Engineer: Which surface does this minibinder cover on its target, an alpha/beta fold hydrolase from Actinomycetes?

Target sequence: MTGDPLVLIHGAQHGGWCWRETLGPLRGLGYDAHAITLTGLGERAHLLTPDVDLNTHITDVLALIEAEELTGVTLVGHSYGGLVAAGVTAALRHPAVRRLVHLDSVVPVDGDSVITATQYGDLIAQARTVADGVAVIPVGDATAMGVRGDDLAWVRRRMTAQPYATVTTPLHLPDGWNDGVEQVYLRCVTEPGAEPRPAPPRVDESAGWRYFELHSGHDAMVDAPGELVALLDKVCAGEEAVA

Starting binder, 70 residues: MKKFKIKDYPIGFFFQLFYDKDNNEALRFTTAKGETVTIRKKDGKVEVTVEDEDGNIETYEQDEVEDILK

In silico complex, binder last:
Amino acid sequence: MTGDPLVLIHGAQHGGWCWRETLGPLRGLGYDAHAITLTGLGERAHLLTPDVDLNTHITDVLALIEAEELTGVTLVGHSYGGLVAAGVTAALRHPAVRRLVHLDSVVPVDGDSVITATQYGDLIAQARTVADGVAVIPVGDATAMGVRGDDLAWVRRRMTAQPYATVTTPLHLPDGWNDGVEQVYLRCVTEPGAEPRPAPPRVDESAGWRYFELHSGHDAMVDAPGELVALLDKVCAGEEAVA
Amino acid sequence: MKKFKIKDYPIGFFFQLFYDKDNNEALRFTTAKGETVTIRKKDGKVEVTVEDEDGNIETYEQDEVEDILK
């Protein structure tokens, strides 16, 4: 395998299935691309137990990297997957992790969980439901969702409940955890302007963070797969954002 | 201005945490009825928008995120 390794890490209630329209094109461009499905989600939903937490998901990605013998990996963390990717980066460090791509996520700091990384943690906690002895954030009654576009229905049919422990587990990001790792933020915007928006909080362009915008909804890998693939290729080639 | 109550809007699928166009931290979810709810704190107030399937938008404003829980 001669291509640059990419590991695509889905967000909450998703699975590796969400990368279906990006994985093939990335491989067609020569990347050694991998789309993981995290324990207890997607086609691995049958593995859900009360013990599944954020550290389980970090371990899932670490195990993939080890089994595939990936070195100098680019991690693409979508939404919740950004916290998983940060944890993997902290465990492996540069040069094992070359690049950390935050796809429309909150950028975490040491000690963050999903619940504590946002002022909306108590609202998210209201969605907590216990099903068959396991606390989850459910998908809800998908039959009540209106049918809007084939892509939305396609996503909704595949969504599965998020293990609740994954949103309450704190990250451990020790000092220097991302030293040498290229940081990239990809922001999904539905109404792009003529000028770039200011980068989100904790994205520090003066410290070498690269910031890009993508015309898509939050699930860019579904809404705008071609644009996402082109942007990831640009990022991995080291091209600068347009000033 | 009406007050938004989370209990009146059953969650249909997962919350999305993101930064809106003005870099306010925002929470978005879809209700069981297909409404899109967006919650953001801007200028010291909590703004909630509810967009129905027909594109009609209702806006709520309140002082604190905690007021939504009650």

Analyst: It covers a largely hydrophobic helical patch around target Y120, L123 and I124, along with loops bearing Q13, G140, M145, P201 and H218. All structures and outcomes here are computed predictions rather than measurements.

Engineer: What does L69K do in the binder's helix?

Analyst: It is predicted to be harmless but no help, so the starting design remains the current lead. L69 rests against target D122, L123 and Q126, while lysine keeps only Q126. The lost packing appears dispensable.

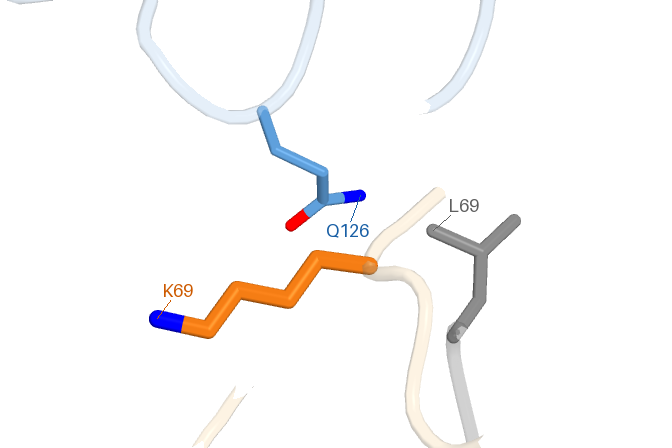
L69K beside target Q126, with the old binder laid onto the new pose, the old side chain gray, the new one orange and the target blue. Throughout, dashed lines are the polar contacts of just the one model drawn; some don't hold up in repeat predictions, and the text doesn't count them.

Engineer: And Q16H, L17W and F18N in the first strand?

Analyst: That variant is predicted to bind worse. H16 and N18 gain hydrogen bonds to target H218 and D104, and W17 trades target I124 for V106 and V114. But the binder shifts, losing loop contacts that include G12's backbone bond to target G140. No single mutation can be blamed.

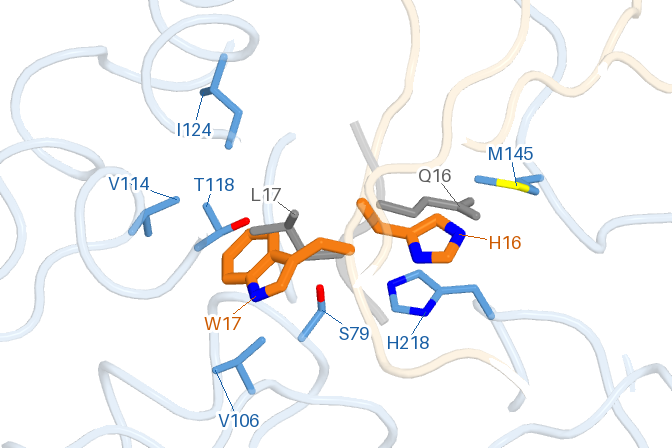
L17W and Q16H among target V106, V114, T118, I124, M145 and H218.

Engineer: How about F13V, T30G and E53D?

Analyst: Predicted binding is about unchanged, and they are not kept. In the binder's loops, valine gives up F13's packing against target V139 and M145, and aspartate loses E53's backbone bond to target R148. Strand position 30 has no stable contact either way. The contacts don't explain why these losses are tolerated.

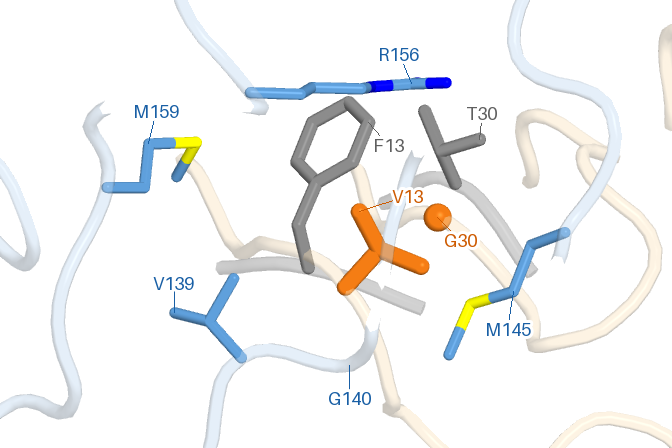
F13V and T30G with target V139, G140, M145, R156 and M159.

Engineer: What happens with F14T in the loop?

Analyst: It is favored by the calculation and becomes the current lead. F14 touches target M159 and bonds through its backbone to Q13. Threonine keeps both partners, hydrogen-bonds to the target's G140 backbone and nestles against D141 and M145. A small polar side chain seems to suit this shifted pose, in which binder F13 reaches target I124 and A127.

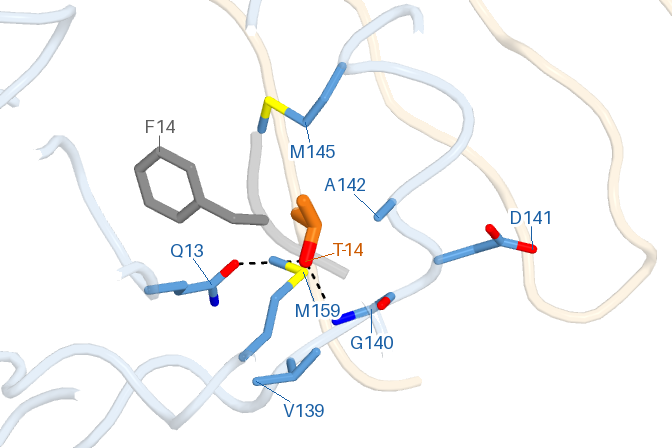
F14T among target Q13, G140, D141, M145 and M159.

Engineer: And T30Y, in the second strand?

Analyst: This mutation is predicted to be harmful. In the current lead, T30 lies against target D141 and hydrogen-bonds to the A144 backbone. Tyrosine holds neither, perhaps because its ring carries the hydroxyl too far out.

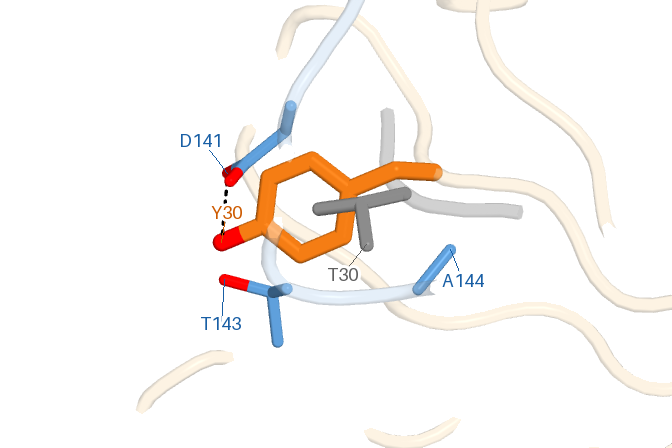
T30Y near target D141, T143 and A144.

Engineer: What about V65S in the helix?

Analyst: The calculation disfavors it. V65 sits against target Y120 and L123, whereas serine makes no lasting contact. A small polar group is probably a poor cover for those hydrophobic side chains.

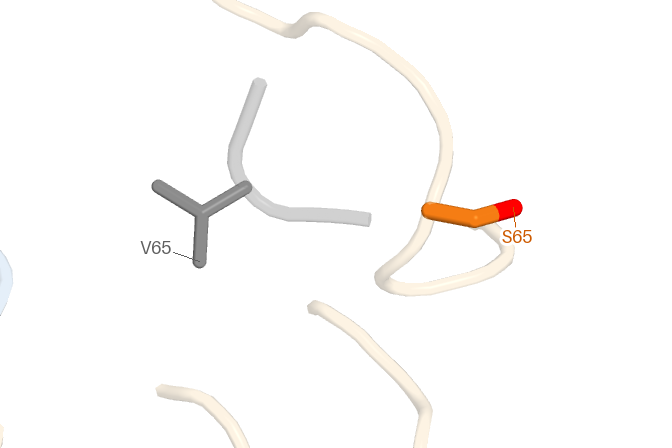
V65S, with the old binder laid onto the new pose and no target residue near enough to draw.

Engineer: How does T31H fare in the second strand?

Analyst: It is predicted to be neutral and is not carried forward. Threonine only grazes target D141, and histidine grazes G140 and D141, suggesting a peripheral position.

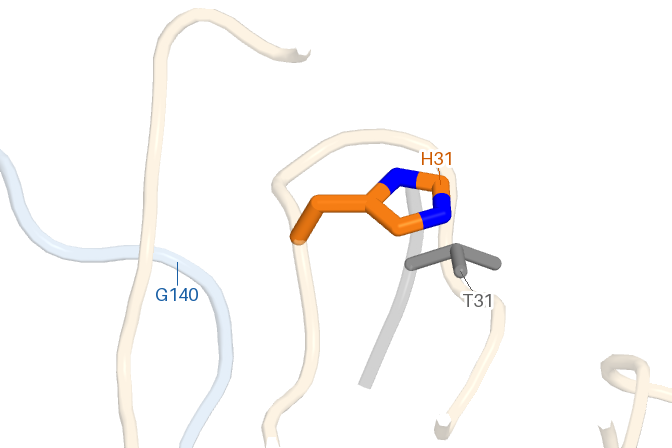
T31H beside target G140.

Engineer: What of E25W, R40F and K41S, across the second and third strands?

Analyst: This variant is predicted to bind far worse. In the current lead, E25 hydrogen-bonds to target T118, Q119 and Y120, K41 contacts Q119 and Y120, and R40 only brushes Y120. The variant has no reliable placement on the target, so its contacts and the cause remain unknown.

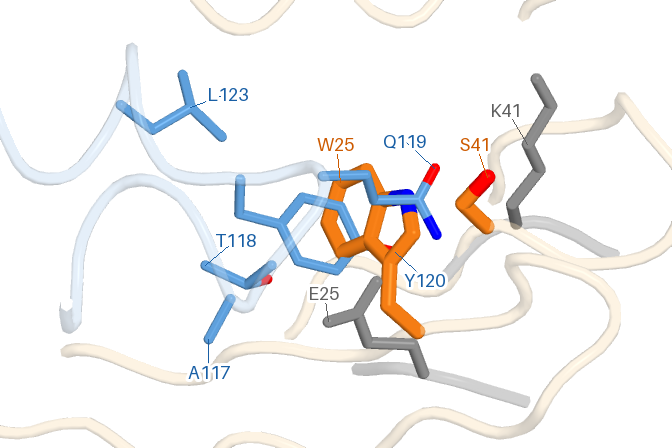
E25W and K41S laid onto the earlier design's pose, near target T118, Q119 and Y120.

Engineer: Back in the loop, what does T14G do?

Analyst: It is disfavored by the calculation. Glycine bonds through its backbone to target Q13 but loses threonine's contacts with G140, D141, M145 and M159. This position apparently benefits from a side chain to fill it, and glycine may also loosen the loop.

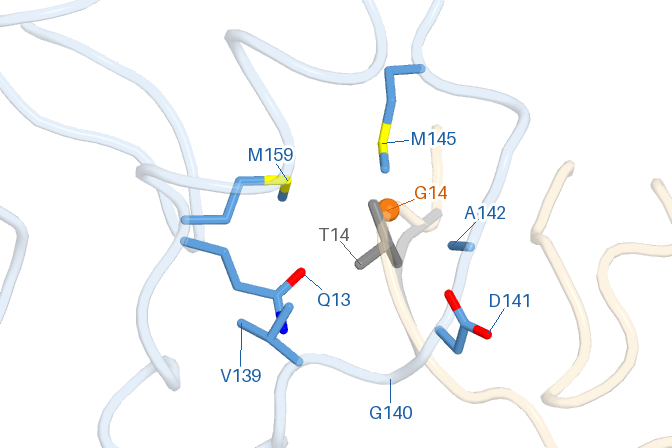
T14G among target Q13, G140, D141, M145 and M159.

Engineer: And the strand mutations E25A, E35D and Q62E?

Analyst: Together they are predicted to be very harmful, and no dependable pose emerges. Alanine removes the carboxylate that can hydrogen-bond to target T118 and Q119, while binder E35 and Q62 have no stable target contacts to lose. The effects of the three cannot be separated.

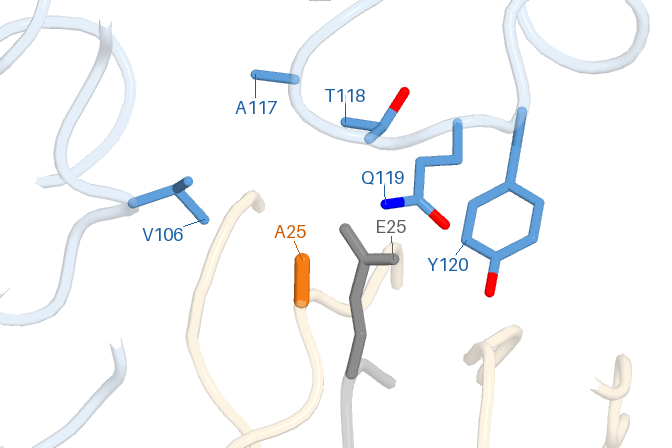
E25A near target T118, Q119 and Y120.

Engineer: What about T14F, E25A and I68L together?

Analyst: That variant is predicted to bind better and becomes the current lead. The restored F14 meets target H14, M159 and D219, with a backbone bond to Q13. A25 still touches target T118 and keeps its backbone bond to Y120, so the glutamate side chain is not essential. In the helix, L68 covers target L123 as isoleucine does. Since threonine is favored over phenylalanine in the starting design, the preference at binder position 14 may depend on the other mutations, or they may outweigh it.

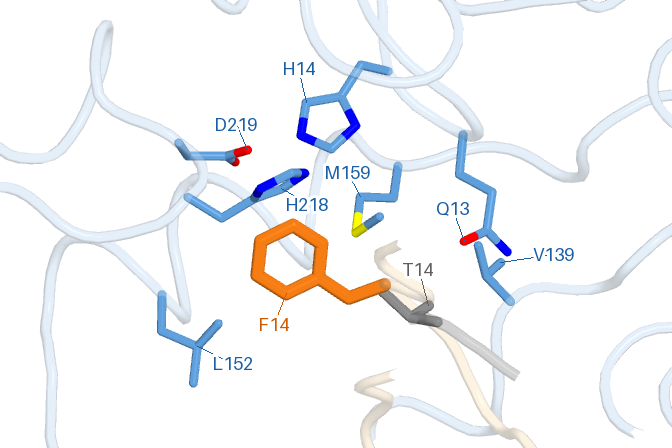
T14F among target Q13, H14, M159, H218 and D219.

Engineer: How does I11P do in the loop?

Analyst: Worse binding is predicted. I11 leans on target A127, while proline only skims Q126 and A127. It probably lacks the hydrophobic reach, and may also constrain the backbone.

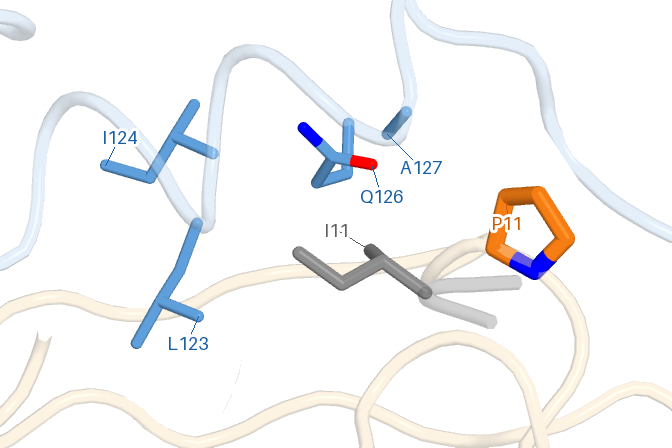
I11P near target L123, I124, Q126 and A127.

Engineer: And D20E and A26S in the strands, with L69V in the helix?

Analyst: The calculation strongly disfavors them, and the binder adopts a different pose. Position 20 still only brushes target R187, and position 26 moves its faint contact from target Y120 to T143 and A144. V69 meets target Y120 and L123, losing D122 and Q126. These contacts don't reveal which mutation drives the rearrangement.

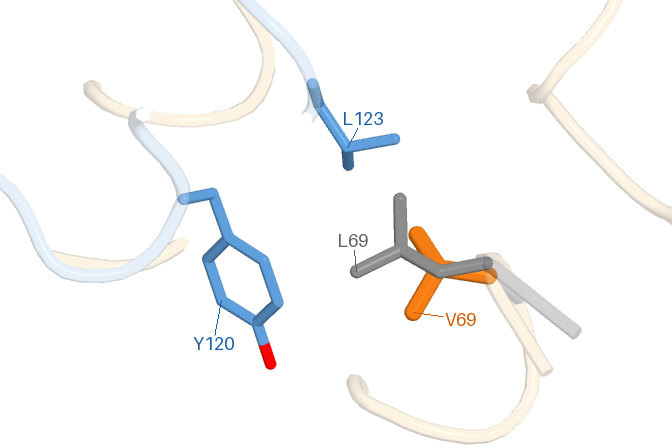
L69V beside target Y120 and L123, with the old binder laid onto the new pose.

Engineer: What does Q16Y do in the first strand?

Analyst: It is predicted to be helpful and joins the current lead. Both glutamine and tyrosine lie against target H218, so no new partner explains the gain. An aromatic ring may simply fit the histidine more closely.

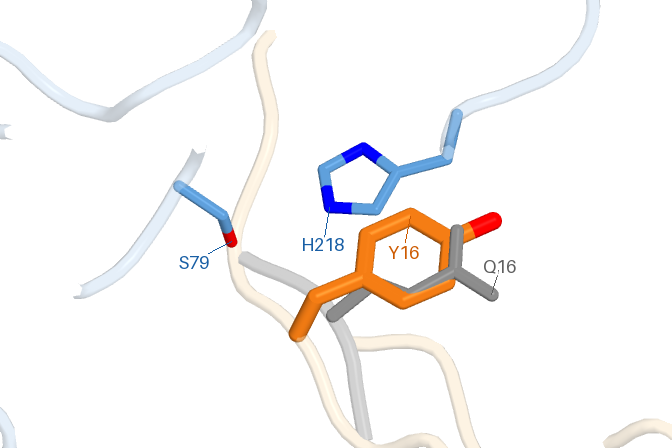
Q16Y with target S79 and H218.

Engineer: And I11K in the loop?

Analyst: That mutation is predicted to be harmful. Lysine gives up the packing on target A127 and only grazes Q126, R128 and T129, while binder F14 loses target Q13 and D219. As with proline, the loss of isoleucine's hydrophobic contact is a plausible cause.

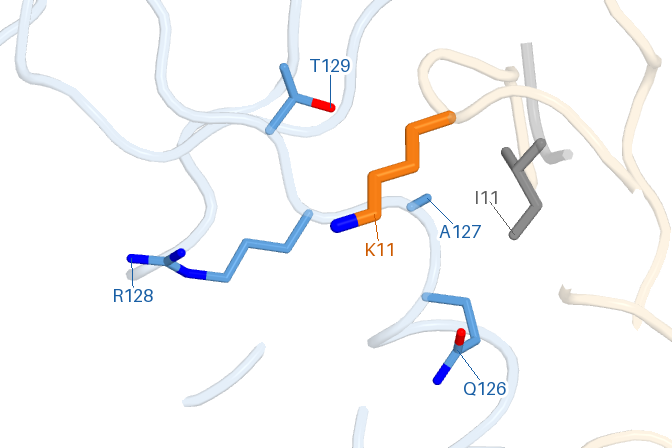
I11K near target Q126, A127, R128 and T129, with the old binder laid onto the new pose.

Engineer: Which design is best overall?

Analyst: The one carrying Q16Y, E25A and I68L, with position 14 back at phenylalanine. It is predicted to bind far better than the start, and its interface is modelled with confidence.

Final binder: MKKFKIKDYPIGFFFYLFYDKDNNAALRFTTAKGETVTIRKKDGKVEVTVEDEDGNIETYEQDEVEDLLK

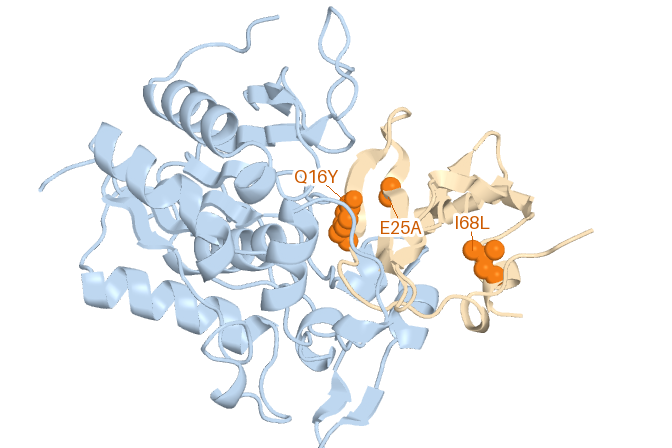
The final complex, with the target pale blue, the binder pale orange and the Q16Y, E25A and I68L side chains as orange spheres.

Engineer: So what does this target want from a binder?

Analyst: The predictions favor hydrophobic cover for target Y120, L123 and I124, supplied by binder L17, L27, I39, V65 and L68. They also favor isoleucine at binder position 11 against target A127, and tyrosine at 16 against target H218. Binder position 14 does best with a side chain that reaches target M159, whether threonine or phenylalanine.

Polar anchors include backbone bonds from binder G12 to target G140, and from binder A25 and K41 to target Y120. Binder N23 also bonds to target R187, though it is never varied. A25 and L68 are supported only in combination.

The calculation disfavors proline or lysine at binder position 11, glycine at 14, tyrosine at 30 and serine at 65. Each gives up close packing, whereas histidine at 31 and lysine at 69, apparently at the rim, are predicted to be harmless.